Scientist: The target is a cyanobacterial hydrogenase maturation protease: MIEIEKKPTLVIGYGNSLRSDDGIGQKIAIALSQLNLKNLTTIATHQLTPELVEKIIQFEQVIFIDAQINSEKIQITKIDNINSYPQQNWTHHLNPISLINLTNKLYNKFPQGWLITIPIKNTNFGEQISPEVQIMADNIINNLGKNFLN

The starting design is a 67-residue minibinder: MEEIIEKFRELAEKGKPKAAIPMLYDVFERNEDGSNEEYLELLDEALEKYGVDPDSPVAKNFRRALQ

This is the structural model for those sequences.
């Protein structure tokens, strides 16, 4: 992983675990938790919620892991420009950017944020992960595991 | 507004009244339901009934947004 520093970090893997590859963010978070890395705490959840602010403030860094359709490669995006983020309230679901903005508004904290997206194609009902998606997930698990070794 | 109140109290009764304030702030900013006074009443409930520190950043920042 380029530029992701080893420091107290919360990993939030999210997505719908009943829609095949769309659950890959949760599966990655669960796999990372099994590595017992002292600087990584993990949450696997269906969706981002405002209550997560109270967890996020306990860490210097937050990594969001999610699936992305219509993409061909793993993308790692730094969330570091609060002025580029909309403060609109017309969305019905939080995203990583709006959750970090909410954290900043309520606590005057701006933790270092990252979004890792995994390209997927299969979102049919089911729990099975495509082999190509699993290979990409294993890559992320290995790279974060090495980066955060005790 | 009734759904918002139910969610707030559910969180508060589970011992998470402080975490309920980010939820209230998010809903308030979306302008979907409720008056500022209704949100102030829920904030005061978190402080007075559930013991959230009125001097905490989350409480002060939300109160300021409601004024």
């Amino acid at each position: 992983m380029i530029e992701i520093e080893k420091k107290p970090t919360l990993v939030i893997g999210y997505g719908n675990s009943l829609r095949s590859d769309d659950g890959i963010g949760q599966k990655i978070a669960i796999a990372l938790s099994q590595l017992n890395l002292k600087n990584l705490t993990t949450i696997a959840t269906h969706q981002l919620t405002p209550e997560l602010v109270e967890k996020i403030i306990q860490f210097e860094q937050v990594i969001f892991i999610d699936a992305q359709i219509n993409s061909e490669k793993i993308q790692i995006t730094k969330i570091d420009n609060i002025n580029s983020y909309p403060q609109q309230n017309w969305t019905h679901h939080l995203n990583p950017i709006s959750l970090i903005n909410l954290t900043n508004k309520l606590y005057n904290k701006f933790p270092q944020g990252w979004l890792i997206t995994i390209p997927i194609k299969n979102t049919n009902f089911g729990e099975q992960i495509s082999p190509e998606v699993q290979i990409m997930a294993d890559n992320i698990i290995n790279n974060l595991g090495k980066n955060f070794l005790n | 507004m009734e759904e918002i109140i139910e969610k707030f109290r559910e969180l508060a009764e589970k011992g998470k009244p402080k975490a309920a304030i980010p939820m209230l702030y998010d809903v308030f900013e979306r302008n979907e339901d409720g008056s500022n006074e209704e949100y102030l009443e829920l904030l005061d409930e978190a402080l007075e009934k559930y013991g959230v520190d009125p001097d905490s950043p989350v409480a002060k920042n939300f109160r300021r947004a409601l004024q």

Where do they meet?

Colleague: Mainly, the binder's second and fourth helices face two helical stretches of the target, one carrying P50, E51, V53 and E54, the other L102, K105, L106 and Y107. A target loop containing H92 lies alongside. Every structure and effect on binding here comes from computation, not experiment.

Scientist: Take the best design so far as the baseline. Assume we swap D to Y at position 26. Is binding predicted to drop?

Colleague: No, it's predicted to rise, so this variant becomes the baseline. From the second helix, aspartate touches only target P50. Tyrosine also reaches L94 and L102, and its ring probably suits that nonpolar patch better than a charge does.

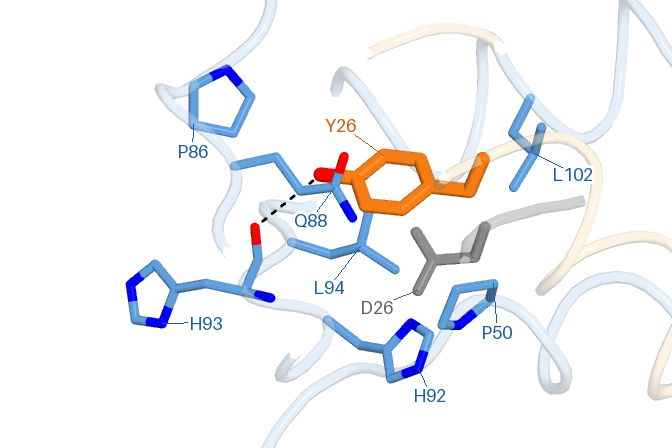
D to Y at position 26 near target P50, L94 and L102, with the old side chain gray, the new one orange and target residues blue. Each close-up shows one of several predicted models, with close polar atoms joined by dashes; some don't hold up in repeat predictions, and the text doesn't count them.

Scientist: Do E to R at position 3 and E to Q at position 29 leave predicted binding intact?

Colleague: Yes, essentially untouched, and the baseline stays. Binder position 3, in the first helix, loses contact with target W90, and position 29 loses its salt bridge to target K105. Neither contact seems essential.

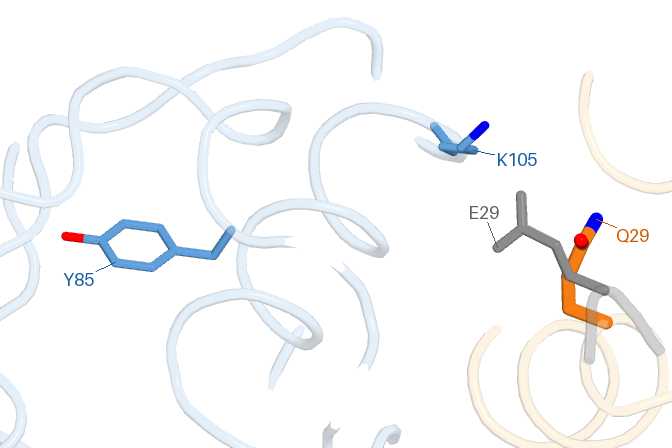
E to Q at position 29, with target Y85 and K105.

Scientist: Tell me whether K to E at position 18 leaves predicted binding better or worse.

Colleague: Worse. This second-helix lysine rests against target E54, whereas glutamate hardly reaches it, and binder P22 loses E54 too. Repulsion between the two acids is a likely cause.

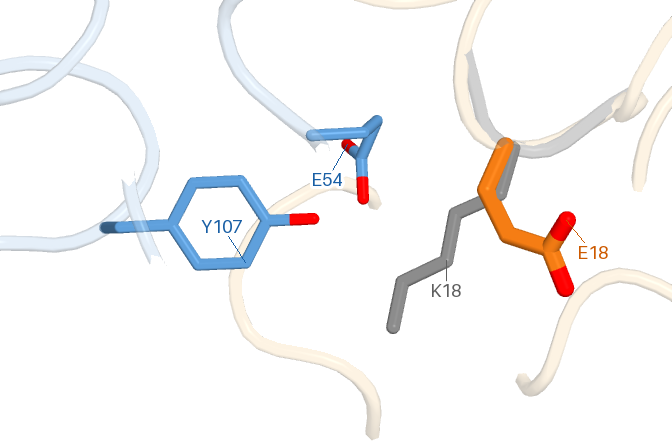
K to E at position 18, with target E54 and Y107.

Scientist: Could A to L at position 19, with Y to I at position 26, boost affinity?

Colleague: No, predicted binding falls sharply, with no reliable arrangement of the complex. Leucine may crowd target E51 and E54, where alanine fits, and isoleucine may cover less of tyrosine's patch. Either could be responsible.

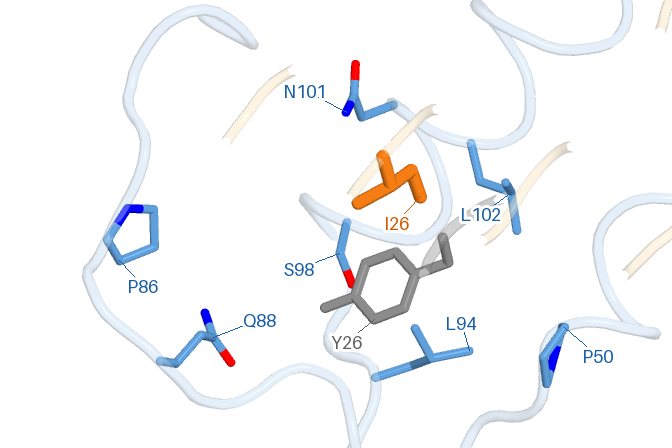
Y to I at position 26, with target P50, L94 and L102.

Scientist: Should we consider M to T at position 23, with Y to M at position 26, a downgrade?

Colleague: Yes, a large predicted downgrade, and the binder's placement becomes uncertain. Both original residues lean on target P50, so shortening one and removing the other's ring may undermine that shared contact.

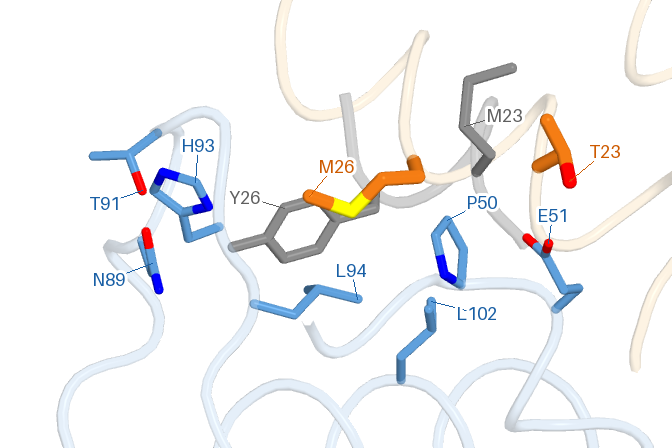
M to T at position 23 and Y to M at position 26, with target P50, L94 and L102.

Scientist: Briefly: K to E at position 7 and binding?

Colleague: It's predicted to suffer. The first-helix lysine lies against target W90, while glutamate puts a negative charge near target E51, which probably repels it. Binder P22 again loses target E54.

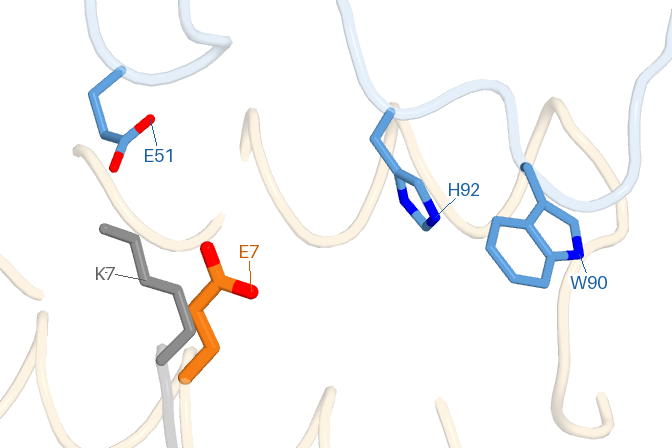
K to E at position 7, with target E51 and W90.

Scientist: Assume we introduce A to G at position 19 and R to Y at position 30. Is binding predicted to drop?

Colleague: Yes, it is. Glycine gives up most of alanine's contact with target E51 and E54, and may loosen the helix. At binder position 30, arginine only grazes target Y85 and Q87, while tyrosine settles against P86. That new contact doesn't rescue the pair.

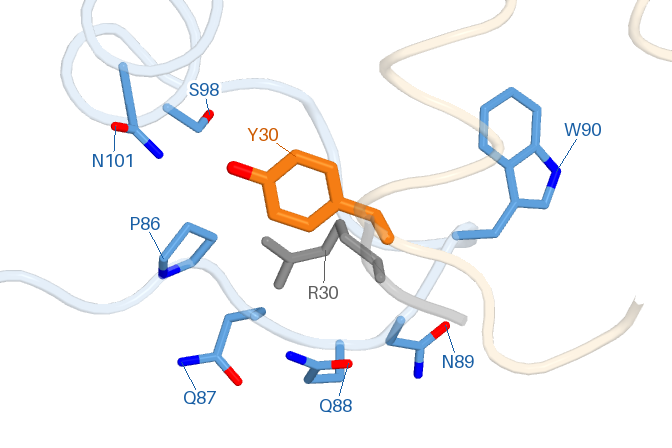
R to Y at position 30, with target P86 and Q87.

Scientist: Does swapping K to R at both positions 16 and 18 leave binding intact?

Colleague: Yes, and it's predicted to improve, making this the baseline. Binder R18 adds a salt bridge to target E54. Loop position 16, previously without steady contact, now brushes target E51. Binder Y26 gains a hydrogen bond to target L94's backbone, though binder P22 loses E54. Arginine's broad charged tip may suit these acids, but neither swap can claim the gain alone.

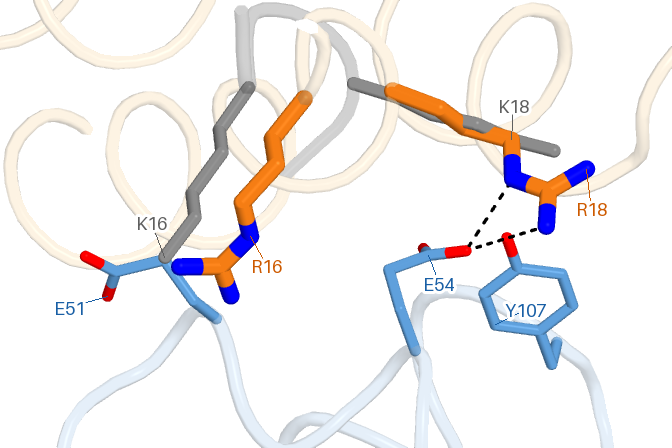
K to R at positions 16 and 18, with target E51 and E54.

Scientist: Tell me how M to Y at position 23, with Y to F at position 26, compares with the baseline.

Colleague: Worse, by prediction. Binder position 23 nearly loses target P50. Phenylalanine at 26 keeps P50 and L94 but loses L102 and, lacking a hydroxyl, the backbone hydrogen bond. Binder A19 also leaves target E54. Both swaps could contribute.

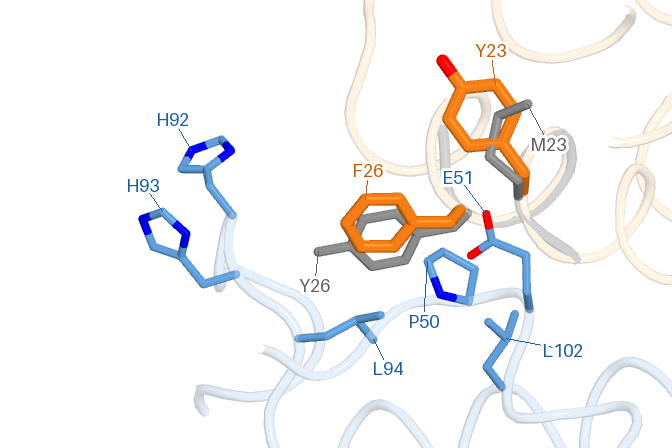
M to Y at position 23 and Y to F at position 26, with target P50, L94 and L102.

Scientist: Could M to F at position 23 alone strengthen binding?

Colleague: No, it's predicted to weaken greatly. The ring scarcely meets target P50, and binder Y26 loses its hydrogen bond, although binder K7 gains a salt bridge to target E51. Flexible methionine seems to fit where a rigid ring cannot.

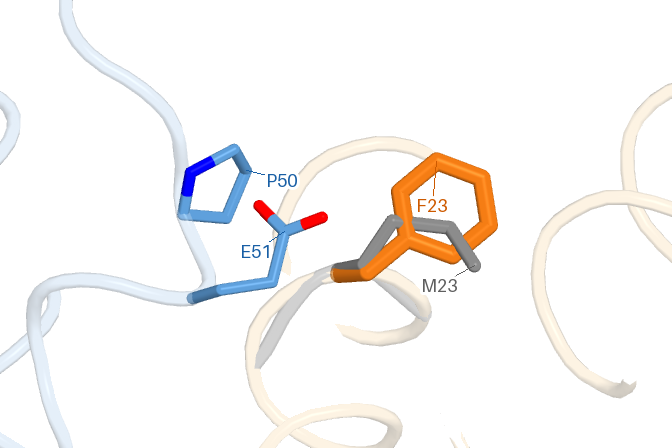
M to F at position 23, with target P50 and E51.

Scientist: Would Y to D at position 25 be a step down?

Colleague: Yes, a steep one in the predictions, leaving no dependable pose. This second-helix tyrosine spans target L102, K105 and L106. Aspartate probably fails to cover them and brings a charge beside two leucines.

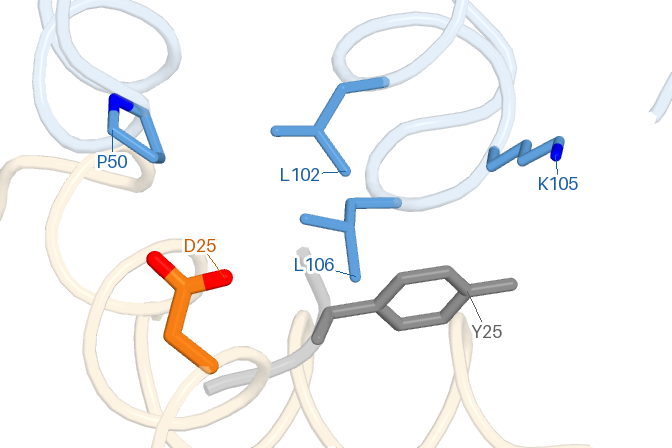
Y to D at position 25, overlaid on the earlier pose, with target L102, K105 and L106.

Scientist: Briefly: P to K at position 22 plus V to I at position 58?

Colleague: Predicted binding is badly impaired, with no convincing complex. Binder P22 nestles against target P50, V53 and L106, and V58, in the fourth helix, against L106 and Y107. Added charge or bulk could disrupt these nonpolar contacts.

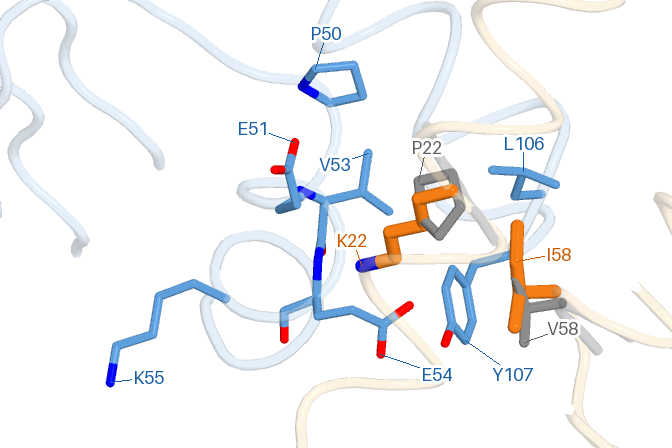
P to K at position 22 and V to I at position 58, overlaid on the earlier pose, with target V53, L106 and Y107.

Scientist: Assume we swap N to H at position 61. Is binding predicted to drop?

Colleague: Yes, sharply, and the pose becomes unreliable. This fourth-helix asparagine touches target L106 and hydrogen-bonds to its backbone. Histidine can form hydrogen bonds too, but its ring may not manage the same geometry.

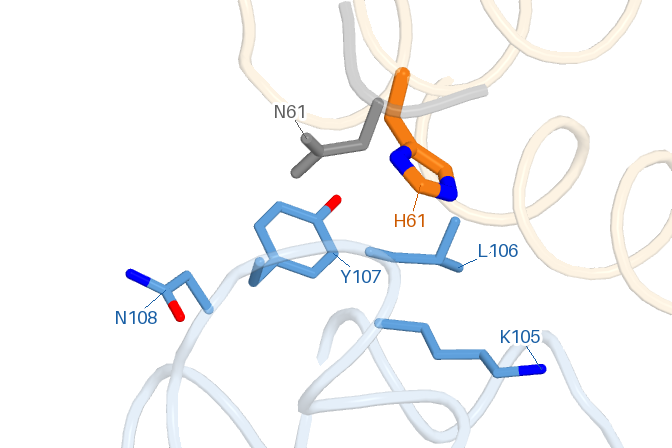
N to H at position 61, with target K105, L106 and N108.

Scientist: Do Y to L at position 26 and F to H at position 62 preserve binding?

Colleague: No, the predicted loss is large, with no trustworthy placement. Leucine cannot supply tyrosine's hydrogen bond. Binder F62 only skims target L106, so histidine there might instead disturb the binder's own packing.

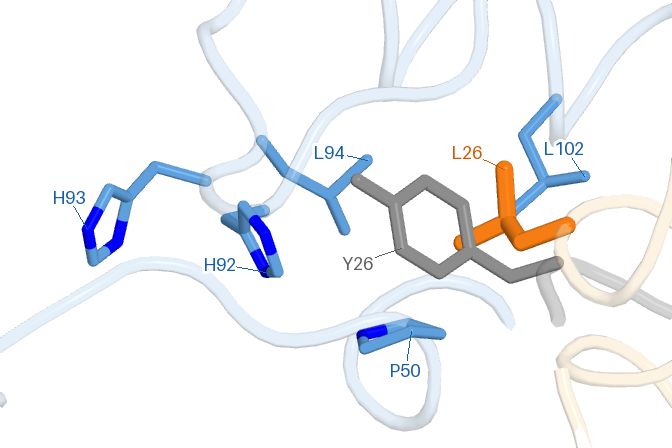
Y to L at position 26, with target P50, L94 and L102.

Scientist: Tell me whether P to W at position 22, with N to Y at position 61, fares better or worse.

Colleague: Far worse in the predictions, without a settled pose. Both original residues touch target L106, and two large rings may overfill that space. Asparagine's hydrogen-bonding amide also disappears.

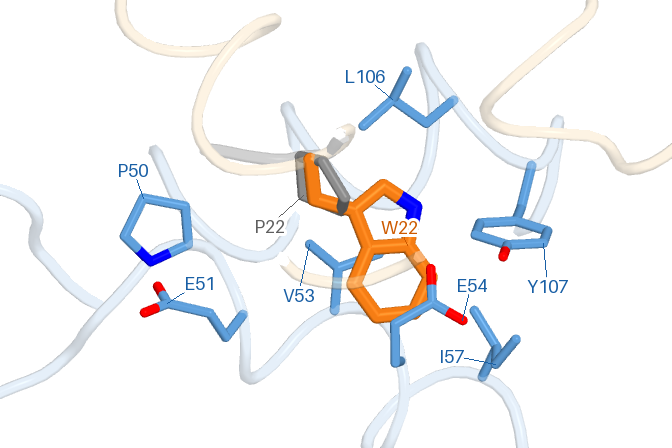
P to W at position 22, overlaid on the earlier pose, with target P50, V53 and L106.

Scientist: Could R to E at position 18, with Y to F at position 25, boost binding?

Colleague: No, it likely reduces predicted binding a great deal. Phenylalanine keeps tyrosine's three partners, but glutamate forfeits the salt bridge to target E54. Binder M23 also loses target P50, and binder Y26 its hydrogen bond. The earlier glutamate at 18 makes repulsion a suspect, without clearing phenylalanine.

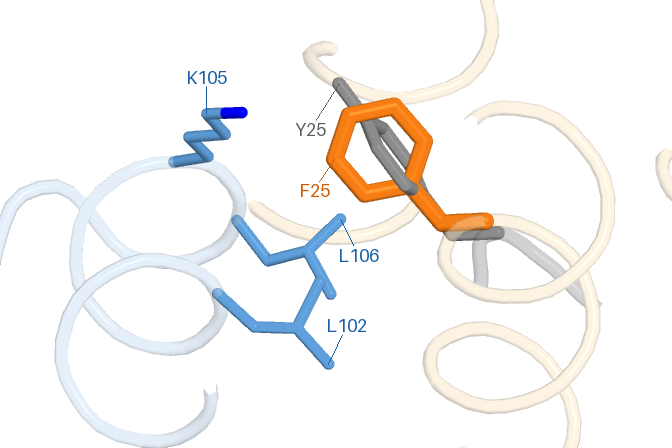
Y to F at position 25, with target L102, K105 and L106.

Scientist: Should N to R at position 61 count as a downgrade?

Colleague: Yes, a predicted downgrade. Arginine still touches target L106, but its hydrogen bond moves to K105's backbone. Binder K7 and P22 gain contacts with target E51 and E54, while binder M23 loses P50 and Y26 its hydrogen bond. The longer side chain may shift how the binder sits.

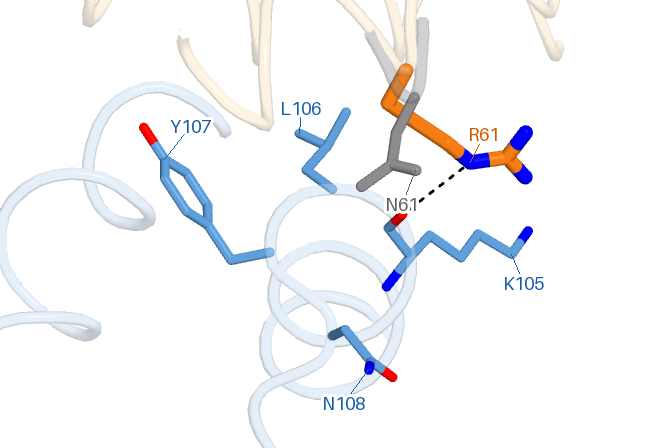
N to R at position 61, with target K105 and L106.

Scientist: Briefly: R to K at position 18 plus V to A at position 58?

Colleague: Predicted binding improves, giving a new baseline that retains R16 and Y26. Lysine touches target E54 without the salt bridge. Alanine keeps target L106 and Y107 and adds a backbone-to-backbone hydrogen bond with L106. Binder P22 regains E54, while A19 loses it and M23 loses P50. A closer approach at 58 may help, though that swap isn't isolated.

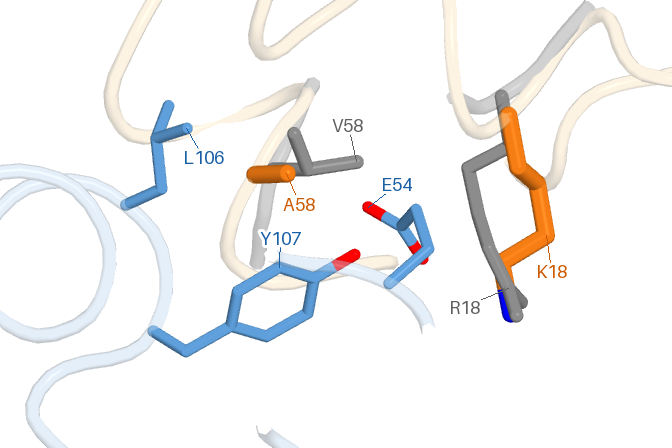
R to K at position 18 and V to A at position 58, with target E54, L106 and Y107.

Scientist: Assume we swap P to A at position 22. Is binding predicted to drop?

Colleague: No, it's predicted to rise, and the swap is kept. Proline touches target P50, V53, E54 and L106, alanine only V53. However, binder R16 gains a salt bridge to E54, and binder A19 regains contact there. Alanine also restores a backbone NH, which may let the helix settle better.

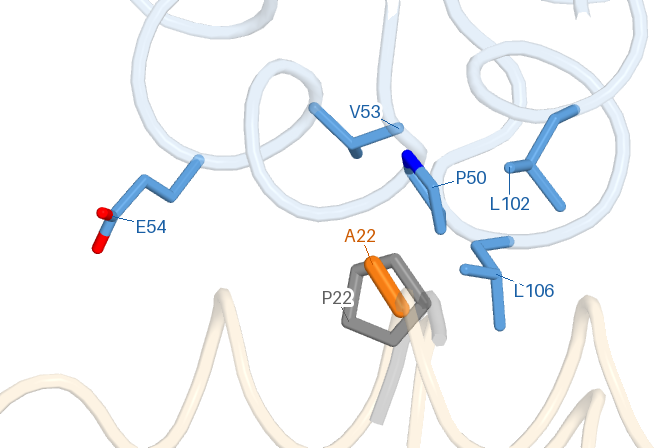
P to A at position 22, with target P50, V53, E54 and L106.

Scientist: Which design comes out best overall?

Colleague: That last variant, with binder R16, A22, Y26 and A58. It has a confidently modelled interface and far better predicted binding than the start: MEEIIEKFRELAEKGRPKAAIAMLYYVFERNEDGSNEEYLELLDEALEKYGVDPDSPAAKNFRRALQ

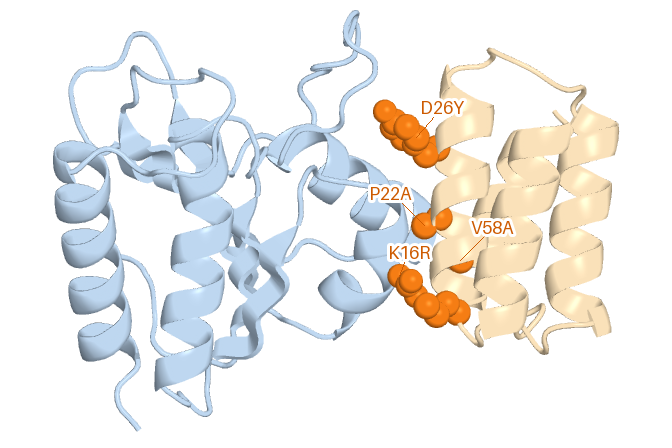
The final complex, target pale blue and binder pale orange, with side chains that differ from the start as orange spheres.

Scientist: So what does this target want from a binder?

Colleague: The predictions favor binder Y25 and Y26 covering target P50, L94, L102 and L106, with flexible M23 beside P50. Y26 also hydrogen-bonds to the target loop's backbone, at H92 in the final model. They favor small residues at binder positions 19, 22 and 58, and asparagine at 61 to bond with the backbone of target K105 and L106. Binder K7 and R16 supply positive charges for target E51 and E54.

They disfavor acids at binder positions 7, 18 and 25, a ring at 23, and histidine or arginine at 61. Bulk at 19, 22 or 58 and replacements for Y26 also look unfavorable, though that evidence comes only from paired swaps.